The target was the Rho termination protein from unclassified Acidobacteriota.

Target sequence (residues unprefixed): MEWKDLEKMTVLKLREEALKFPEIEGVHGKNKEQLMDELAKSLGIEKPHVHFAEKVVHTKSDLKHKIKELKTERENVLQAHDHKKLHDVRRQVHKLKHEIRKIEAKAAHS

Starting antibody Fv (heavy chain H:, light chain L:, each numbered sequentially): VH: QVQLVQSGAEVKKPGASVKVSCKASGYTFKRYFIHWVRQAPGQGLEWMGYINPNTGGAKYNEKFKGKATMTSDTSASTAYMELSSLRSDDTAVYYCARSPPLGPLSFDYWGQGTTVTVSS VL: DIVMTQSPSTLSASVGDRVTITCKASQSISKHLAWYQQKPGKAPKLLISDASKLQSGVPSRFSGSGSGTEFTLTISSLQPDDFATYFCQQGLKAPLTFGQGTKLEIK

Predicted complex (target, then binder):
Amino acid sequence: MEWKDLEKMTVLKLREEALKFPEIEGVHGKNKEQLMDELAKSLGIEKPHVHFAEKVVHTKSDLKHKIKELKTERENVLQAHDHKKLHDVRRQVHKLKHEIRKIEAKAAHS
Amino acid sequence: QVQLVQSGAEVKKPGASVKVSCKASGYTFKRYFIHWVRQAPGQGLEWMGYINPNTGGAKYNEKFKGKATMTSDTSASTAYMELSSLRSDDTAVYYCARSPPLGPLSFDYWGQGTTVTVSS
Amino acid sequence: DIVMTQSPSTLSASVGDRVTITCKASQSISKHLAWYQQKPGKAPKLLISDASKLQSGVPSRFSGSGSGTEFTLTISSLQPDDFATYFCQQGLKAPLTFGQGTKLEIK
Repeated sequence: MEWKDLEKMTVLKLREEALKFPEIEGVHGKNKEQLMDELAKSLGIEKPHVHFAEKVVHTKSDLKHKIKELKTERENVLQAHDHKKLHDVRRQVHKLKHEIRKIEAKAAHS
Repeated sequence: QVQLVQSGAEVKKPGASVKVSCKASGYTFKRYFIHWVRQAPGQGLEWMGYINPNTGGAKYNEKFKGKATMTSDTSASTAYMELSSLRSDDTAVYYCARSPPLGPLSFDYWGQGTTVTVSS
Repeated sequence: DIVMTQSPSTLSASVGDRVTITCKASQSISKHLAWYQQKPGKAPKLLISDASKLQSGVPSRFSGSGSGTEFTLTISSLQPDDFATYFCQQGLKAPLTFGQGTKLEIK
């Protein structure tokens, strides 16, 4: 049983499975992510760093794509001498780079 | 080979306690539930409860709450069931059995059984 | 509690016979049904899980079918080793419950 097997389950199915575990309390008040976390803990399956790394790489890839788009816009804005837009675009790029660093720091704990 | 080996037969007087052990080998002990099933002489099978060895959490058939206590020692790959305040109608063979914890609960491997006899 | 009722309670048959044992649940258990064989003085042995899934090492003359509330175990050609008591068990919902057993005897 792997983490991805839990991901395939509906919330309803996850609740049914969680009720088999007496150590899991408040099953009906938990969302899907909470149920998956509790089940993984009770089953002794590692919340997969490989799955997080794959998700992190995908999310990081999306952010890098957005940064590439913003850098193209930055060049157009610079050529148009629009200083207000230039500031805005630079700020957005900085924000996204910060998000990438957070993702990379989280993944490095693998 | 998956194997569950139980402790030997016990003869007890009414009011005593007994602790039956179930030593597992050939698989990752904490990844499966351990169930306890009793069979009184000439009778069918009766589910008593299970323990999750990974967490120590136990679920009991209501009939046996207060009678049975289920524990495990993951370092020894061993499950235990203690029966308290024994009466003559607790005389039975007690089996341990494992199940996968997800999906339908079925017992793919069983211990050989432990006979507990309660007589005055 | 989900009550499991087996029929017949005792069945006499000869080597080579085709035999069928029926298990009825008091409410739907989907396919969450297992069959066990038990010989005197021995632990039960799992034959069939999930109503029809034959366990490794179990002879192909054993088969299971059914869903919902009615299930059957069939032995297509009875062998001497098959004379035993058979139990069904629902695995859907605690308390897990067994049928009362079917004793299969030599005729």

All structures and binding effects here were predicted from computer-generated interfaces, not measured.

## Candidate 1: H:T55->R

With H:T55->R, engagement with the target was predicted to be severely impaired. The threonine, in CDR-H2, had hydrogen-bonded to E23 and rested against E23 and S42. Arginine might seem a natural partner for glutamate, but this variant could not be placed reliably, perhaps because the site needed a shorter side chain.

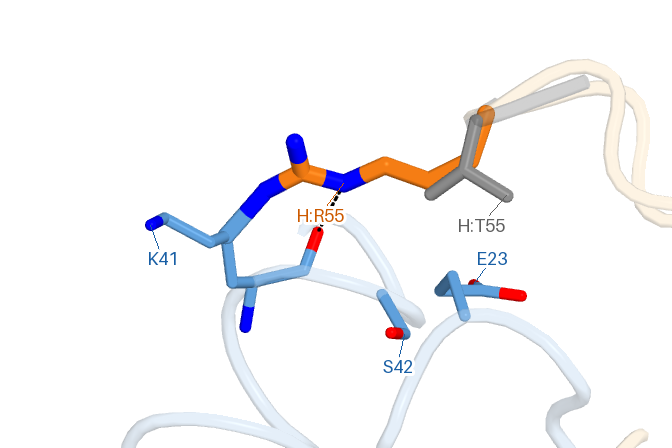
H:T55->R, with the old side chain in gray, the new one in orange, and target residues E23, K41 and S42 in blue. The close-ups each come from a single predicted structure, whose polar contacts are dashed; some don't hold up in repeat predictions, and the text doesn't count them.

## Candidate 2: H:L105->Y

H:L105->Y seemed to hurt predicted binding badly. The leucine, in CDR-H3, had lain against K20, whose long hydrocarbon stem suits an aliphatic neighbor. No dependable structure emerged for the tyrosine variant, so crowding by the ring was only a possible explanation.

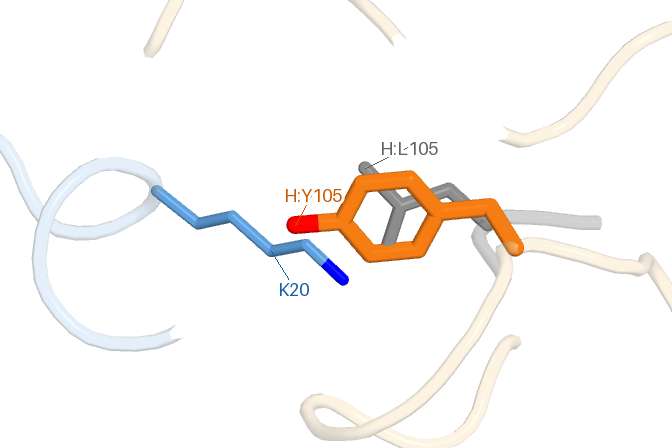
H:L105->Y beside target residue K20.

## Candidate 3: H:P101->L

Computed binding went up with H:P101->L, and this candidate became the current lead. Like proline, leucine touched F21 and L43 and hydrogen-bonded to K20 through its backbone. Elsewhere, H:L102 gained contact with M9, while H:N54 lost its hydrogen bond to the K41 backbone. The larger side chain probably filled the hydrophobic patch more fully.

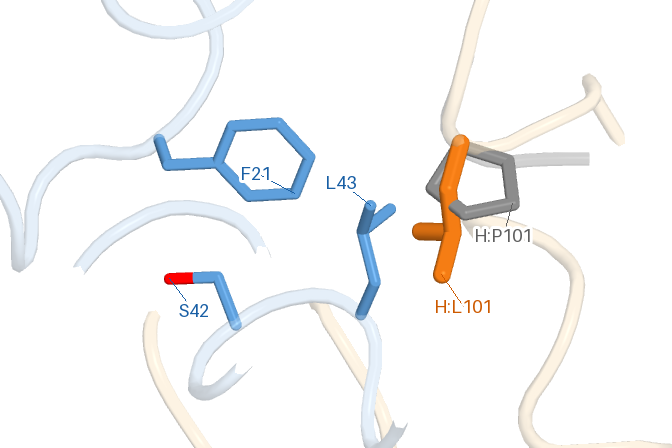
H:P101->L with target residues F21, S42 and L43.

## Candidate 4: H:N54->V

H:N54->V reinforced the modelled interaction and was carried forward. In the current lead, the asparagine had only grazed S42, L43 and G44. Valine settled against S42 and L43, and H:K59 picked up contact with P22. Trading an underused amide for a compact nonpolar group plausibly suited the edge of the hydrophobic patch.

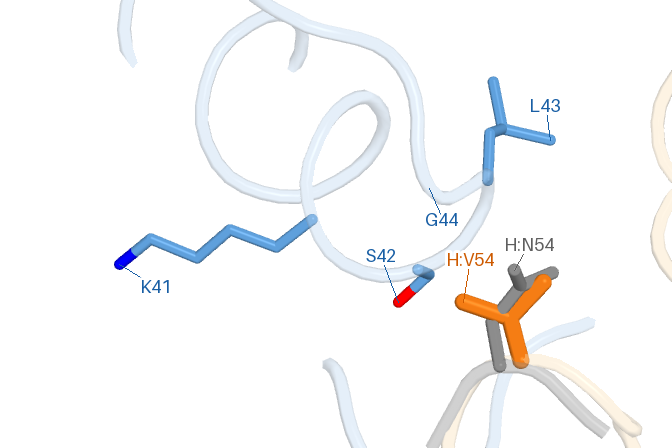
H:N54->V with target residues K41, S42, L43 and G44.

## Candidate 5: H:L101->A

The H:L101->A variant was expected to bind more weakly than the current lead. Alanine kept the backbone hydrogen bond to K20 and the contact with F21, but no longer reached L43. Both proline and leucine had touched L43, suggesting that this position needed enough bulk to span the two hydrophobic residues.

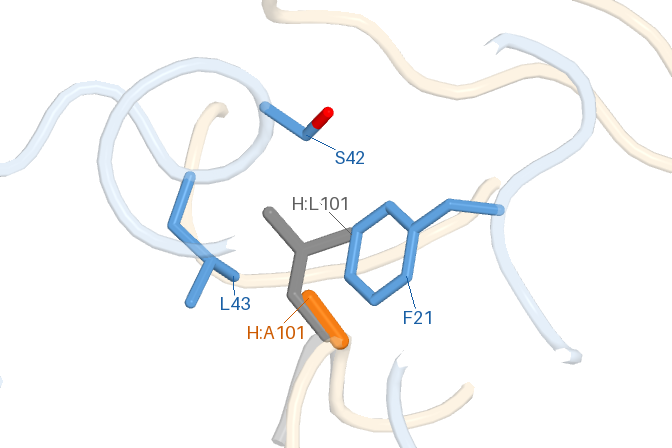
H:L101->A with target residues F21, S42 and L43.

## Candidate 6: H:L102->I

H:L102->I roughly matched the current lead in predicted binding and was not adopted. Leucine had contacted M1, L6, M9, E17 and L43. Isoleucine gave up L6 and M9, and H:R31 lost touch with M1. The surviving contacts were apparently the more important ones.

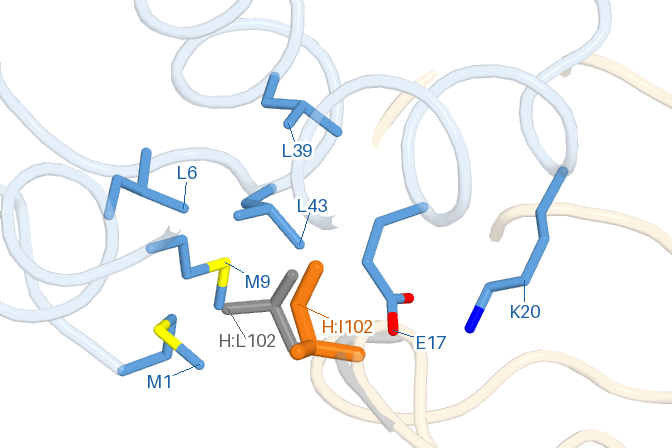
H:L102->I among target residues M1, L6, M9, E17, K20, L39 and L43.

## Candidate 7: H:T55->I + H:G103->Y

When the binder took on H:T55->I + H:G103->Y, its predicted engagement was greatly impaired. Isoleucine still touched E23 but had no hydroxyl to bond with it, and it lost S42. Tyrosine lay against E16, E17 and K20, keeping glycine's backbone hydrogen bond to E17 but not the one to K20. H:F33 also came away from K20, as did H:N52 and H:L101 from F21. Either edit, or both, could have been responsible.

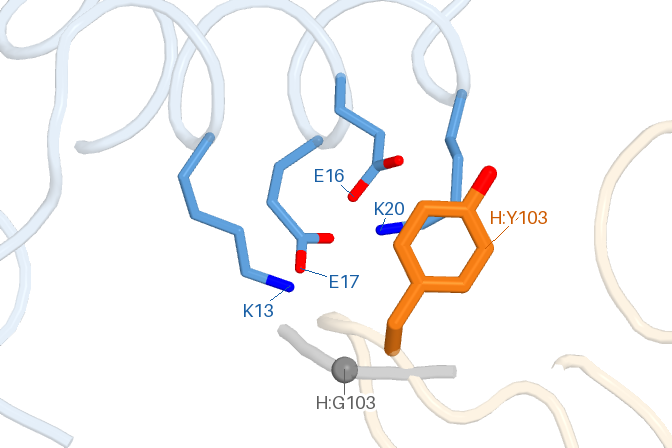
H:G103->Y with target residues K13, E16, E17 and K20.

## Candidate 8: H:G103->N

H:G103->N appeared to do great harm to modelled binding. Glycine had offered its backbone to E17 and K20, whereas the asparagine variant had no trustworthy placement. Even a modest side chain may have obstructed that close approach or reshaped the loop.

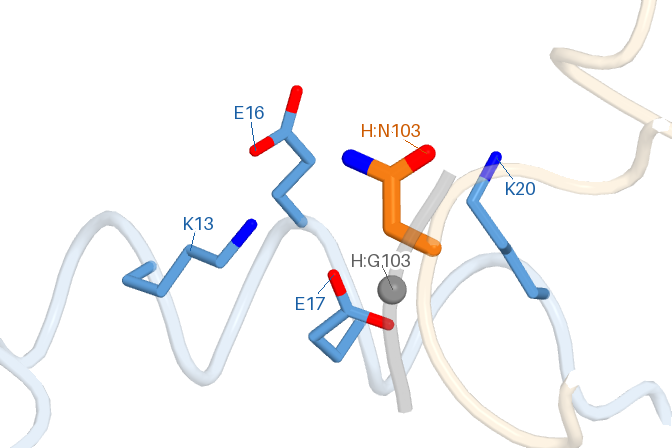
H:G103->N with target residues K13, E16, E17 and K20.

## Candidate 9: H:P53->A

Predicted binding went down with H:P53->A. Neither residue touched the target consistently, so contacts did not explain the result. Proline restricts the backbone and may have held the neighboring CDR-H2 residues in position.

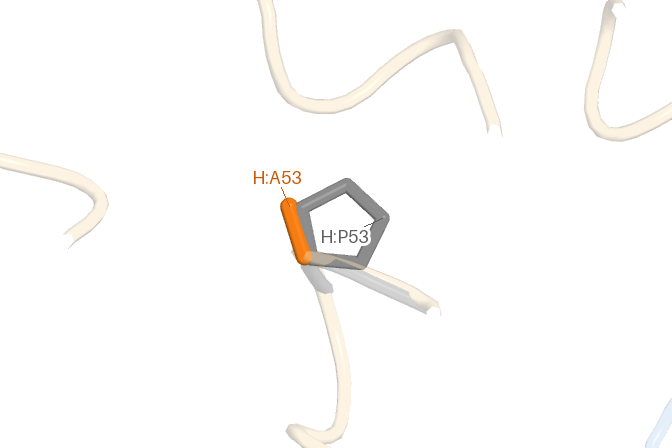
H:P53->A, with no target residue near enough to be drawn.

## Candidate 10: H:V54->Y + H:L101->M

H:V54->Y + H:L101->M undermined the computed interaction. Tyrosine met G44 instead of S42 and L43, while methionine reproduced leucine's contacts. H:R31 exchanged its M1 contact for a hydrogen bond to the G44 backbone, H:N52 lost F21, and H:L102 lost L6. The packing seemed to have shifted, but the effects of the two edits could not be separated.

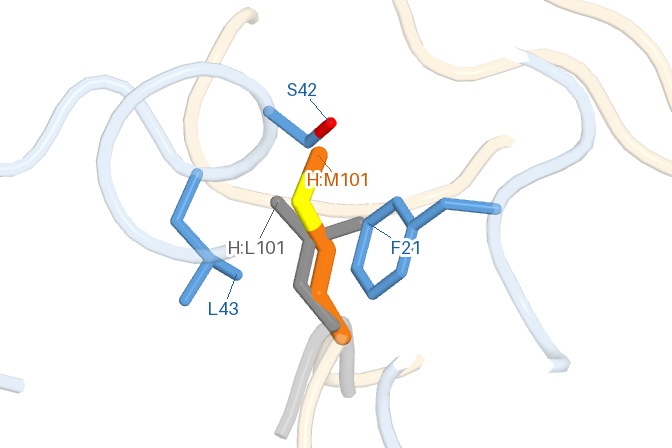
H:L101->M with target residues F21, S42 and L43.

## Candidate 11: H:N52->D

Compared with the current lead, the H:N52->D variant was expected to bind far more weakly. Asparagine had hydrogen-bonded to E23 and the S42 backbone. Aspartate, nearly identical in shape, still touched F21, but it lacked the amide donor and put a negative charge beside E23. Repulsion probably disturbed the surrounding loop, since H:T55 lost its bond to E23, H:V54 parted from S42, and H:K59 left P22.

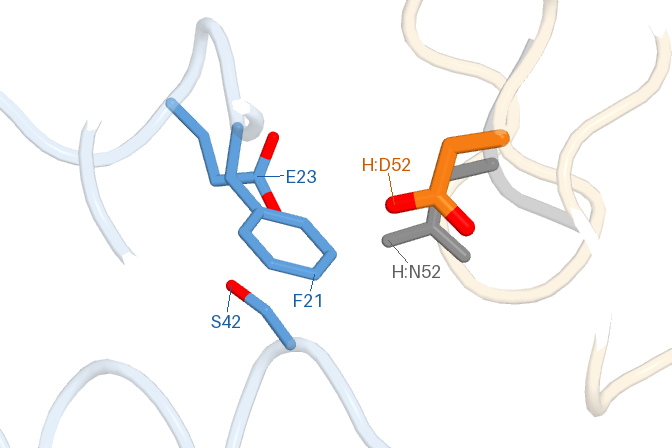
H:N52->D with target residues F21, E23 and S42.

## Candidate 12: H:G103->Q

In the predictions, H:G103->Q fell far short of the current lead. Glutamine added a hydrogen bond to E16 and leaned on E17 and K20, but of glycine's backbone bonds only that to E17 survived. H:K59 also lost its bond to the L19 backbone, and H:L102 its contact with L6. As with tyrosine, new side-chain contacts came at the expense of the K20 bond, suggesting that the loop sat best with glycine here.

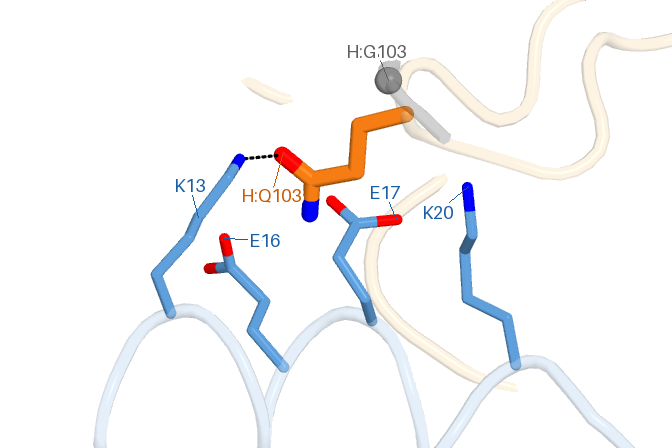
H:G103->Q with target residues K13, E16, E17 and K20.

## Candidate 13: H:F33->Y + H:P100->E

With H:F33->Y + H:P100->E, engagement was predicted to suffer heavily. The phenylalanine, in CDR-H1, had pressed against K20 and F21, while the proline only brushed K20. Glutamate could in principle pair with that lysine, but the modelled complex was too uncertain to show new contacts, and neither edit was tested alone.

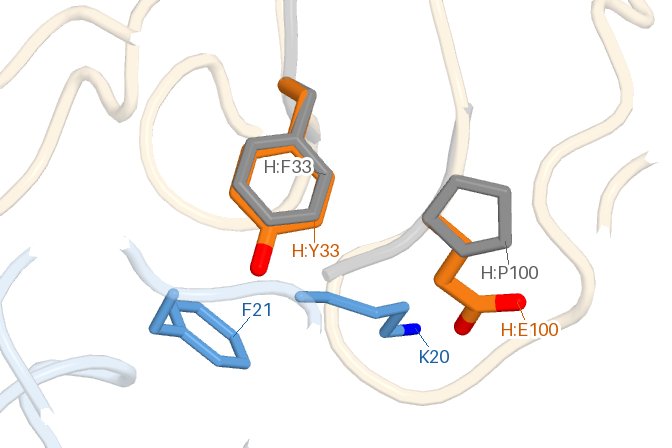
H:F33->Y + H:P100->E, superimposed on the earlier design's pose, with target residues K20 and F21.

## Candidate 14: H:G57->A + H:A58->R

H:G57->A + H:A58->R seemed to help predicted binding, and both edits entered the current lead. Glycine had only skimmed P22 and E23, whereas H:A57 rested on E23. H:R58, like the alanine before it, hardly reached P22. H:Y50 gained contact with P22, and H:K59 lost its bond to the L19 backbone. The added methyl group or a positive charge in the neighborhood of E23 might have helped, but no variant isolated either.

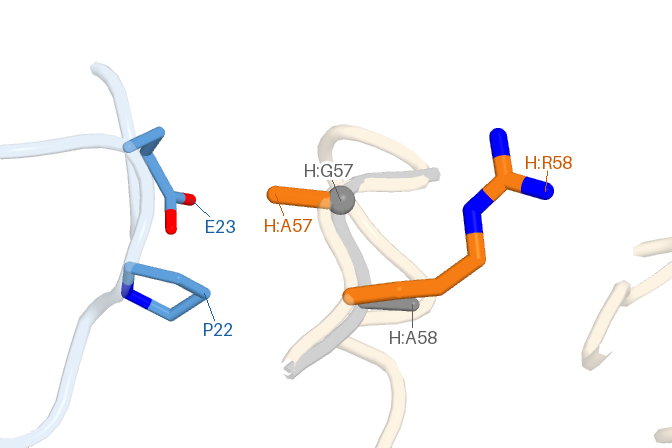
H:G57->A + H:A58->R with target residues P22 and E23, the unedited binder superimposed on the variant's pose.

## Candidate 15: H:T28->Q

Computed binding stayed about level with H:T28->Q, and the edit was not kept. Neither side chain made lasting contact with the target, consistent with a CDR-H1 position outside the interface.

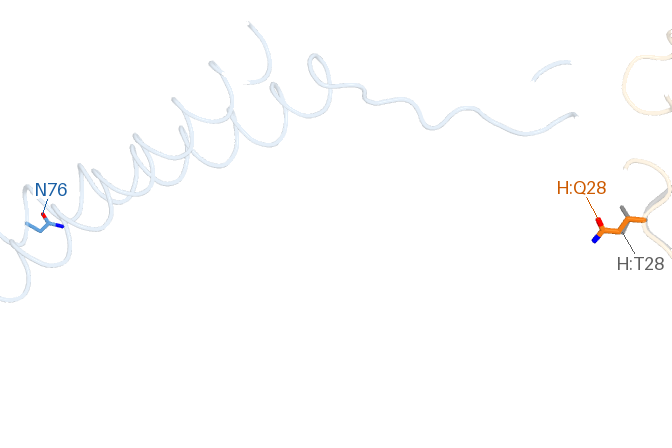
H:T28->Q with target residue N76.

## The final design

Candidate 14 was the best overall. It carried H:N54->V + H:G57->A + H:A58->R + H:P101->L and was predicted to bind far better than the starting antibody.

Final sequence: VH: QVQLVQSGAEVKKPGASVKVSCKASGYTFKRYFIHWVRQAPGQGLEWMGYINPVTGARKYNEKFKGKATMTSDTSASTAYMELSSLRSDDTAVYYCARSPLLGPLSFDYWGQGTTVTVSS VL: DIVMTQSPSTLSASVGDRVTITCKASQSISKHLAWYQQKPGKAPKLLISDASKLQSGVPSRFSGSGSGTEFTLTISSLQPDDFATYFCQQGLKAPLTFGQGTKLEIK

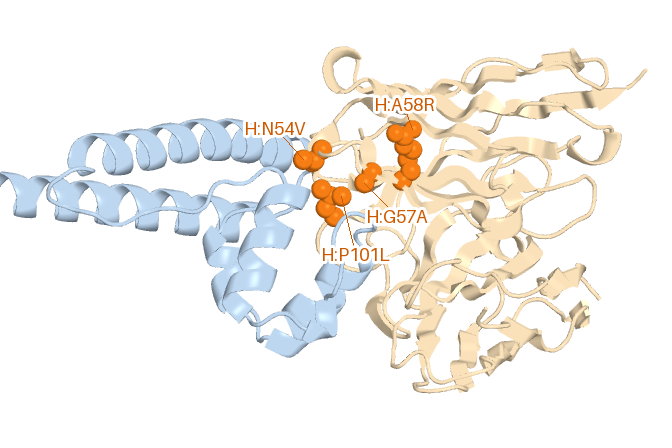
The whole final complex, with the target in pale blue, the binder in pale orange, and side chains changed from the start as orange spheres.

## What the target wanted

CDR-H2 and CDR-H3 carried most of the confidently modelled interface, supported by H:R31 on M1, H:F33 on K20 and F21, and a hydrogen bond from L:H32 to E16.

Around F21 and L43, the predictions favored medium-sized aliphatic side chains: valine at H:54, leucine at H:101, and leucine or isoleucine at H:102. At E23 they favored short, neutral hydrogen-bond donors, H:N52 and H:T55, with H:P53 retained and H:A57 and H:R58 introduced together. At K20 they favored the bare backbone of H:G103 and a leucine at H:105.

The changes to avoid, by the same predictions, were a negative charge at H:52, any side chain at H:103, a residue too small to reach L43 from H:101, and bulky replacements at H:55 or H:105.